Mutating a nanobody against dUTP diphosphatase

The nanobody covered a largely hydrophobic patch of dUTP diphosphatase, formed by several strands and their adjoining loops. All structures and binding outcomes here were predicted by computation, and none was measured.

Target sequence: MADEAIYVHLLGSWAIMPQQQGFSNLYVLFSPENFVIPPRGVLLVSLQLSMDIPQGYLGRLFSLSDMNVRGVFVGAQDIQPSTWWEMSVVLFNHSDEFFYGFRGQPVACLLLERVIYPCLHRASLV

Starting nanobody: QVQLQESGGGLVQAGGSLRLSCTTSGLTSSIGVISWFRQAPGEEREFVGAILLSTGSTDYADSVKGRFTISRDNAKNTFYLQMNSLKTEDTAVYYCAAYEKDSSGIYRAGSYWGQGTQVTVSS

A model of the two together, with the target as the first chain:
């Protein structure tokens, strides 16, 4: 409990360390490279890092509001404990304009939540 | 593999014009966007403009809108950046990039880049 941490492995030289927002459960993720999303296009941004979250938690990706007002949002994605592979963010451009992103631009927010795994039981009929 | 080579850079006086070329080899139907970026010394790469190959739709950075035009020579797989009314602030290394989409239509950041060509605008 007191020693819980997220272990970040930078997998490429351009990877950017996520930024925790204060002492919260929110972590901003940054693009390691410039990108262009065409009108109505879908782009996958490889973050060049992995995040190992503590057991008993789930990570969820959320869109950034300043990108949402420009028509760009993040595809739903979760992060399980003991995930060792590279993280990617899927960006959807629902506008009729190109969207340009620069290296170091925030592209998603990770929310960390404590979760439980209850068993399923069939309820008794009357 | 897709390869990009920029050419046509050089020294030009302010108010002048220059046309850059981006010659592509190995260009496949999976390439959906060609874009131009520039980088001045000590600065980050800056978006200049892009063209969507399926429709010919273009977009430009505000700093170059009305002065720069992207076009394509379909017969030679060459893309052009026509730069008019050049300013000293346009001095930079200019790069072209190609953005590939997979079989599901998803693009990837960091697709293909050329080596760049220097444009110097003197007063």

Numbering ran sequentially along each chain, not by an antibody scheme. The binder's CDR3 made backbone hydrogen bonds with target Val42 and Leu44, CDR1 and CDR2 met target Pro38, CDR2 covered target Phe98, and the framework lay against target Asn34, Val36 and Tyr100. Each variant was made from and compared with the baseline, the best binder so far.

Variant 1 was Tyr99Phe + Ala109Trp + Ser111Thr, all in CDR3. Tyr99 had rested on target Phe35 and Val36, Ala109 had touched target Glu33 and Leu43 and bonded to the Leu44 backbone, and Ser111 had no lasting contact. The binder ended up with far worse predicted binding. No reliable pose emerged. Tryptophan may have been too large for position 109, but its effect was not isolated.

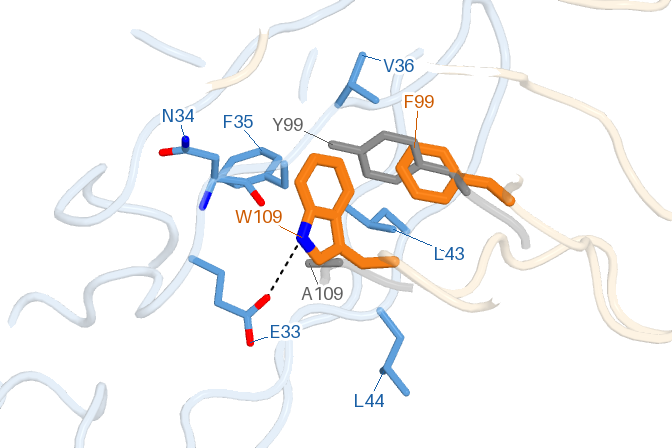
Ala109Trp and Tyr99Phe near target Glu33, Phe35, Val36 and Leu43, with old side chains gray, new ones orange and target residues blue. In every panel, a dashed line is a polar contact in that particular model; the text goes by what most predictions agree on, which may be fewer bonds.

Variant 2 was Val33Ile + Tyr99Phe + Tyr107Trp. Val33 in CDR1 had touched target Pro38, Tyr99 target Phe35 and Val36, and Tyr107 in CDR3 target Pro38 and Leu43. The modelled interaction benefited, and this became the baseline. Ile33 added target Val36, Phe99 kept its partners, and Trp107 added packing against target Val42 while retaining its backbone bonds. Binder Arg108 reached target Leu44 and binder Gly110 bonded to the target Asn34 backbone, although binder Phe47 left target Val36 and binder Ala109 left target Glu33. Fuller nonpolar coverage probably helped.

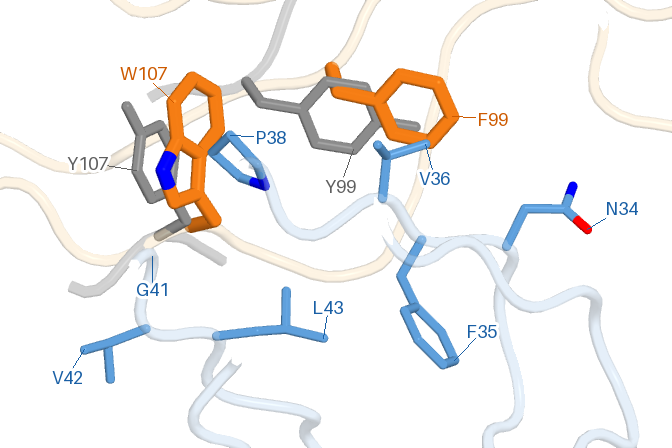
Tyr107Trp and Tyr99Phe with target Phe35, Val36, Pro38 and Val42.

Variant 3 was Phe99Asn + Gly105Pro + Ile106Pro in CDR3. Phe99 had covered target Phe35 and Val36, Gly105 had grazed target Val42, and Ile106 had lain along target Val42, Leu43 and Leu44. This form was predicted to grip far less tightly and could not be placed with confidence. Ring loss or proline distortion of the paired backbone could each have been responsible.

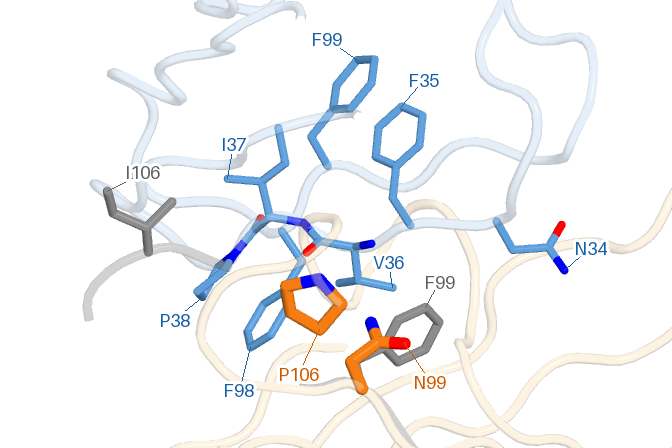
Ile106Pro and Phe99Asn laid onto the baseline pose, with target Phe35, Val36 and Pro38.

Variant 4 was Ala50Phe + Phe99Trp + Ile106Ala. Ala50 in CDR2 had touched target Phe98, Phe99 target Phe35 and Val36, and Ile106 the target strand from Val42 to Leu44. Computed binding ended up far worse, with no dependable pose. Two larger rings may have crowded the interface while alanine removed packing.

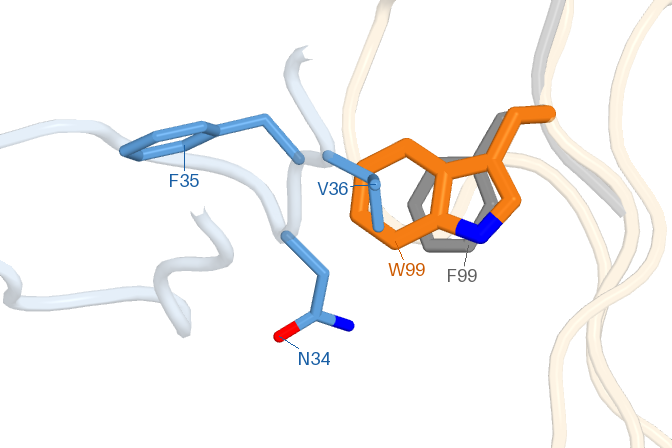
Phe99Trp laid onto the baseline pose, beside target Asn34, Phe35 and Val36.

Variant 5, Phe99Tyr, restored the hydroxyl to the ring facing target Phe35 and Val36. The predicted interaction suffered. Tyrosine touched the same residues, so the contacts offered no explanation, though burying a polar group on this nonpolar surface may have been costly.

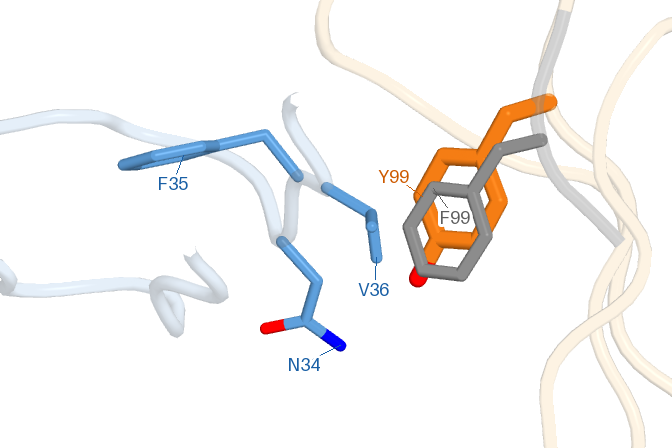
Phe99Tyr beside target Asn34, Phe35 and Val36.

Variant 6, Ser111Ala, changed a CDR3 residue with no persistent target partner. This form was predicted to grip more tightly and became the baseline. Ala111 made no lasting contact either, but binder Phe47 regained target Val36. The benefit was presumably indirect, perhaps through the shape of the loop.

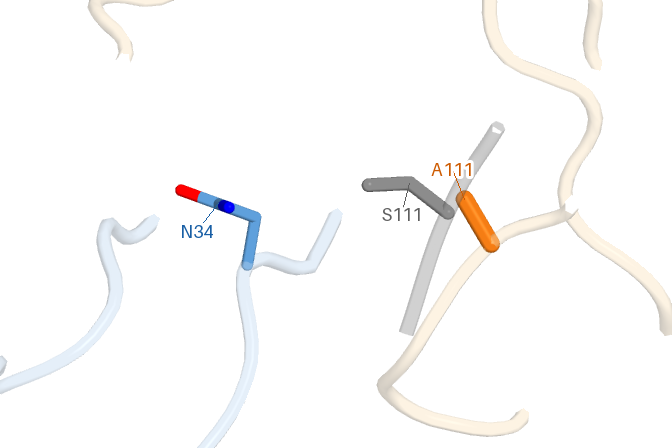
Ser111Ala with target Asn34.

Variant 7 was Phe99Trp + Ile106Leu + Arg108Ser. Phe99 had met target Phe35 and Val36, Ile106 target Val42 through Leu44, and Arg108 target Leu44. The binder came out far worse in predicted binding. Trp99 added target Asn34, Leu106 kept the same partners and binder Ile33 reached target Phe98, but Ser108 only brushed target Leu43 and Leu44. Bulk at 99 or loss of the arginine may have outweighed the added contacts.

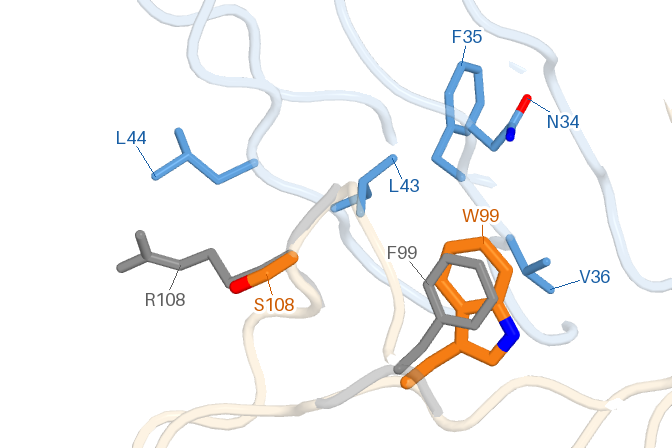
Phe99Trp and Arg108Ser with target Phe35, Val36, Leu43 and Leu44.

Variant 8 was Ile33Glu + Leu52Phe + Ile106Phe. Ile33 had touched target Val36 and Pro38, Leu52 in CDR2 target Pro38 and Phe98, and Ile106 target Val42 through Leu44. The computed interaction suffered greatly, and the pose was uncertain. A carboxylate on nonpolar surface and two bulky rings were all plausible causes.

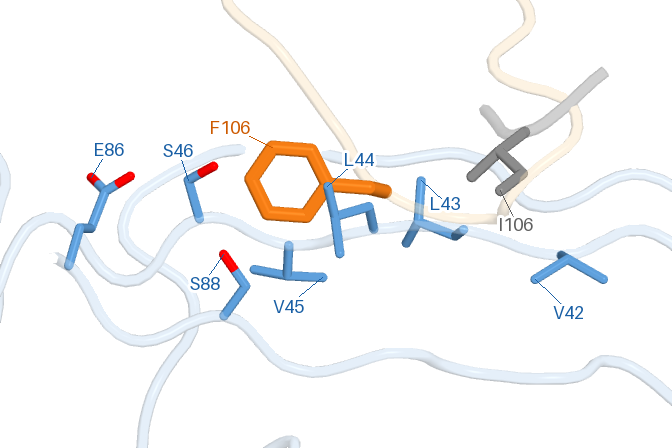
Ile106Phe laid onto the baseline pose, near target Val42, Leu43 and Leu44.

Variant 9 was Ile33Val + Trp107Tyr + Ala109Pro. Ile33 had met target Val36 and Pro38, Trp107 target Pro38, Val42 and Leu43, and Ala109 target Val45 and the Leu44 backbone. The modelled grip loosened. Val33 added target Phe98, Tyr107 lost packing against target Val42, and Pro109 touched target Glu33, Phe35, Leu43 and Val45 but lacked the backbone bond. Framework contacts with target Asn34 and Val36 were also lost. Proline has no amide hydrogen to donate, which may have contributed.

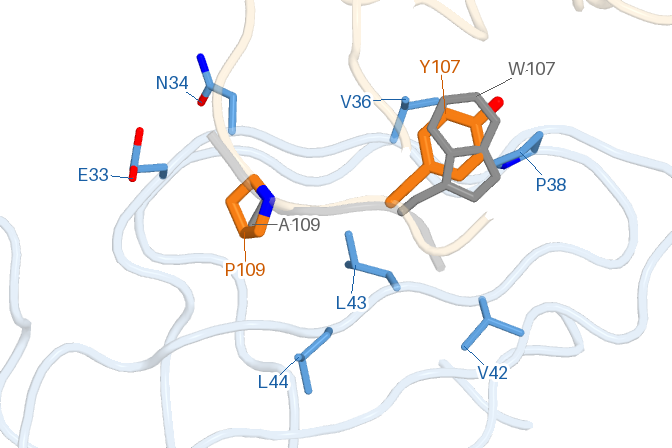
Trp107Tyr and Ala109Pro with target Glu33, Pro38, Val42 and Leu44.

Variant 10, Arg108Thr, replaced the CDR3 side chain lying on target Leu44. Predicted binding ended up worse. Threonine only skimmed target Leu43 and Leu44, and arginine's length or positive charge was probably missed.

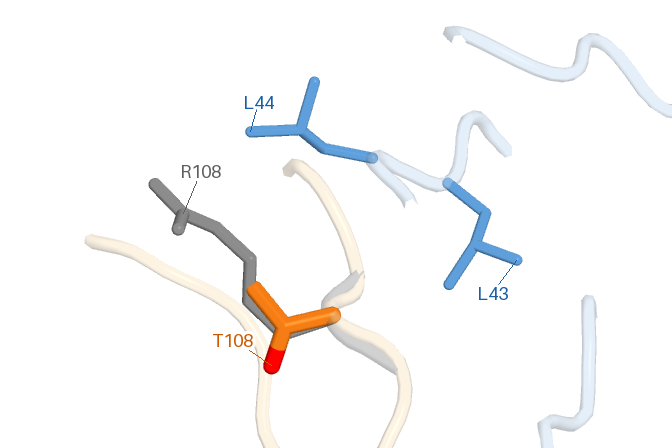
Arg108Thr beside target Leu43 and Leu44.

Variant 11, Leu52Pro, changed the residue bridging target Pro38 and Phe98. The interaction was predicted to suffer. Pro52 kept only target Phe98, and binder Phe47 lost target Val36. A new hydrogen bond from binder Asp59 to target Tyr100 apparently could not repay the lost packing.

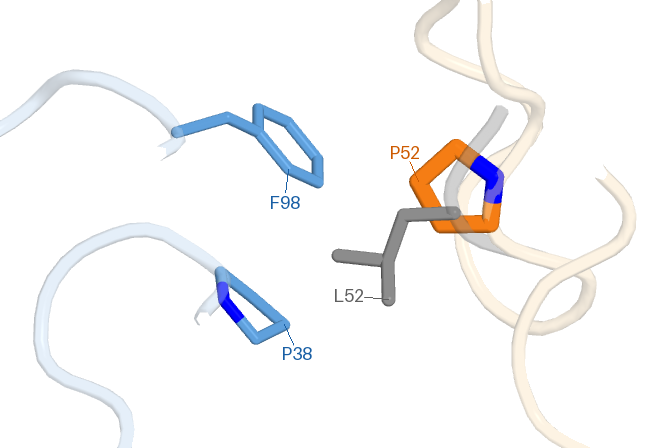
Leu52Pro with target Pro38 and Phe98.

Variant 12 was Ser57Met + Thr58Leu + Phe99Asp. Ser57 and Thr58 in CDR2 had grazed target Phe98, and Phe99 had covered target Phe35 and Val36. This form had a far weaker computed grip. Met57 packed against target Pro39 and Phe98, Leu58 found no stable partner, Asp99 scarcely reached target Val36, and binder Gly110 lost its bond to target Asn34. Exchanging a ring for a charge seemed the likeliest cost.

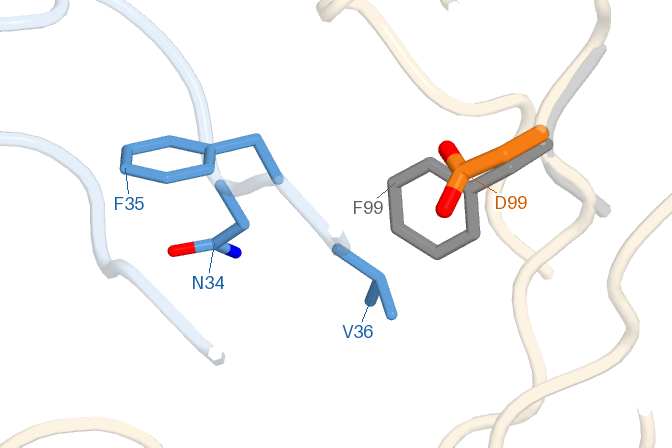
Phe99Asp beside target Asn34, Phe35 and Val36.

Variant 13 was Leu52Asp + Trp107Tyr + Ala109Lys. Leu52 had touched target Pro38 and Phe98, Trp107 target Pro38, Val42 and Leu43, and Ala109 target Leu44 and Val45. Expected binding ended up far worse, without a trustworthy pose. Either new charge may have been poorly tolerated among these nonpolar neighbors.

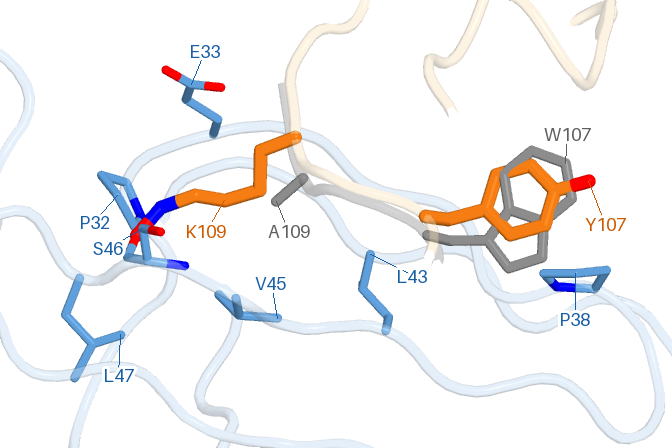
Trp107Tyr and Ala109Lys with target Glu33, Pro38, Leu43 and Val45.

Variant 14, Trp107Tyr alone, changed the ring resting on target Pro38, Val42 and Leu43. The predicted interaction was essentially unaffected, and the baseline kept tryptophan. Tyr107 lost packing against target Val42, and binder Ile106 lost target Leu44. The backbone bonds and the contacts with target Pro38 and Leu43 survived, which apparently sufficed.

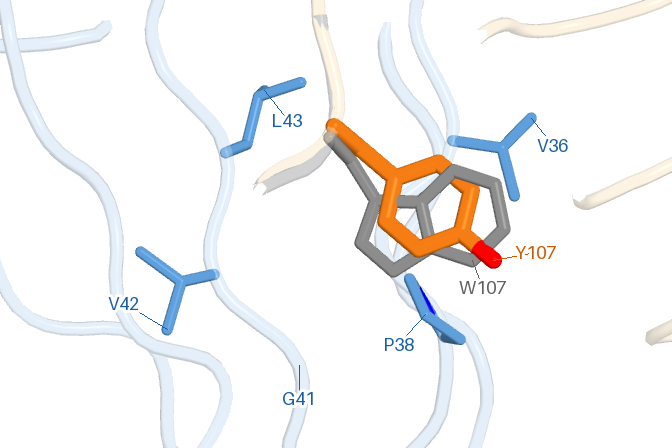
Trp107Tyr with target Pro38, Val42 and Leu43.

Variant 15 was Asp59Ala + Phe99Trp + Ala109Pro. Asp59 in CDR2 had lain against target Phe98, Phe99 against target Phe35 and Val36, and Ala109 against target Val45 while bonding to target Leu44. This form was predicted to hold far less tightly, and its placement was unresolved. Crowding at 99 may have compounded the loss of a backbone donor at 109.

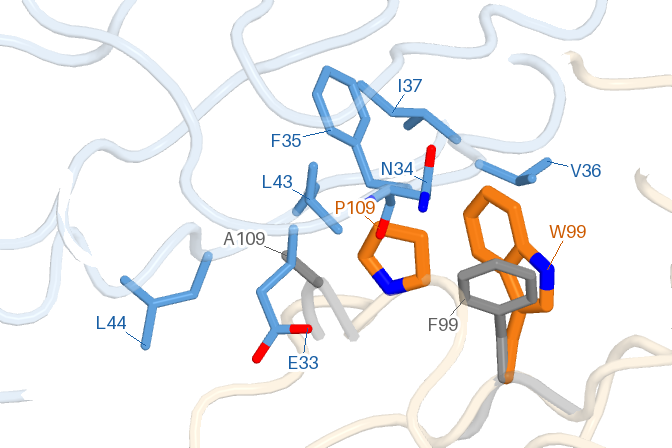
Ala109Pro and Phe99Trp laid onto the baseline pose, with target Phe35, Val36 and Leu44.

Variant 16, Ile33Arg, changed the CDR1 residue covering target Val36 and Pro38. Modelled binding ended up far worse, and no convincing pose remained. This nonpolar site probably could not accommodate a long, charged side chain.

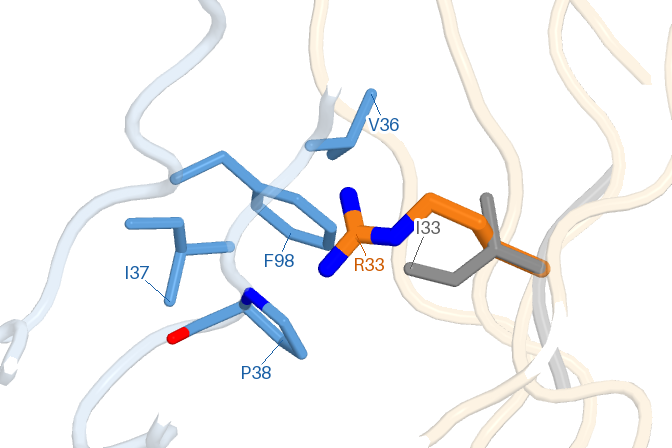
Ile33Arg laid onto the baseline pose, near target Val36, Pro38 and Phe98.

Variant 17 was Ile33Tyr + Asp59Ser + Phe99Leu. Ile33 had met target Val36 and Pro38, Asp59 target Phe98, and Phe99 target Phe35 and Val36. The predicted interaction suffered heavily. Tyr33 traded target Val36 for Phe98, Ser59 hardly reached target Phe98, and Leu99 lost target Phe35. Binder Phe37, Phe47 and Leu52 lost target Asn34, Val36 and Pro38 respectively, while contacts formed elsewhere with target Gly41 and Phe102. The binder may have shifted into a poorer fit.

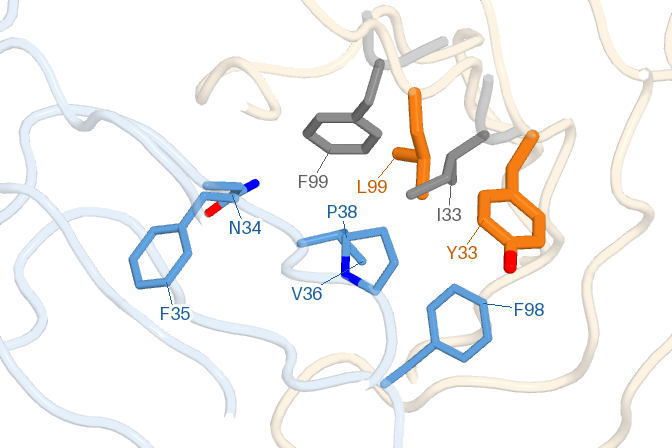
Ile33Tyr and Phe99Leu with target Phe35, Val36, Pro38 and Phe98.

Variant 18, Arg108Lys, exchanged the residue on target Leu44 for another basic one. This form was predicted to grip about as tightly, and the baseline kept arginine. Like threonine, lysine only skimmed target Leu43 and Leu44, suggesting that charge or length mattered more than that packing.

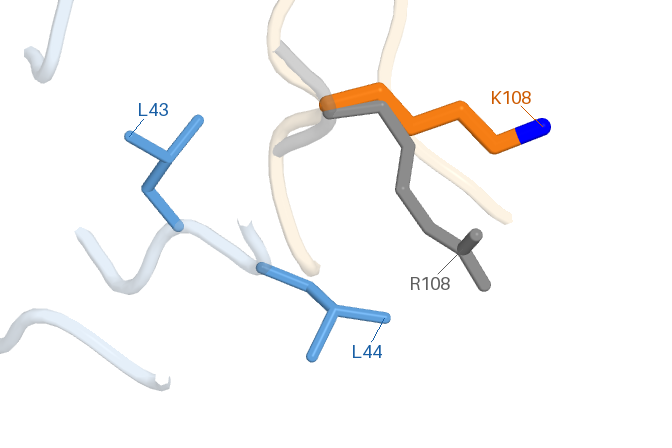
Arg108Lys beside target Leu43 and Leu44.

The best design overall was variant 6, carrying Val33Ile + Tyr99Phe + Tyr107Trp + Ser111Ala. It had a confidently modelled interface and was predicted to bind far better than the starting nanobody.

Final sequence: QVQLQESGGGLVQAGGSLRLSCTTSGLTSSIGIISWFRQAPGEEREFVGAILLSTGSTDYADSVKGRFTISRDNAKNTFYLQMNSLKTEDTAVYYCAAFEKDSSGIWRAGAYWGQGTQVTVSS

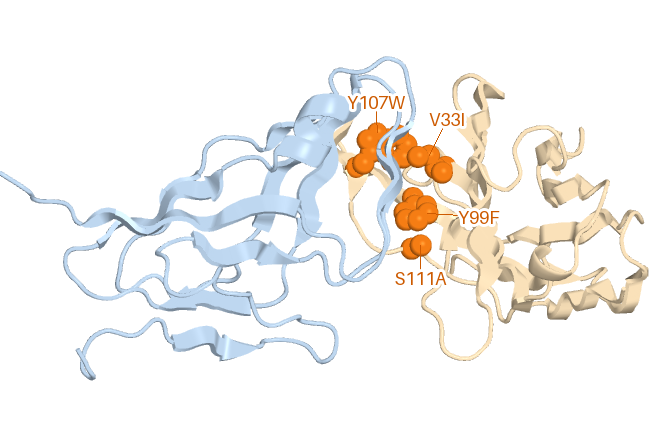
The whole final complex, with the target pale blue, the binder pale orange and side chains that differ from the start as orange spheres.

The predictions favored a binder that paired its CDR3 backbone at 107, 109 and 110 with target Val42, Leu44 and Asn34, and surrounded those bonds with well-fitted nonpolar side chains. On the binder, this meant phenylalanine rather than tyrosine at 99 over target Phe35 and Val36, an aliphatic residue such as isoleucine at 33 over target Val36 and Pro38, and leucine at 52 between target Pro38 and Phe98. Tryptophan and tyrosine served about equally at 107, as did arginine and lysine at 108, and alanine was preferred to serine at 111 despite having no lasting contact.

The predictions argued directly against arginine at 33, proline at 52 and threonine at 108. Other replacements for Phe99, any tested replacement for Ile106 or Ala109, and acidic residues at 33 or 52 appeared only in combinations, all with poorer predicted binding, so the case for avoiding each of them was less certain.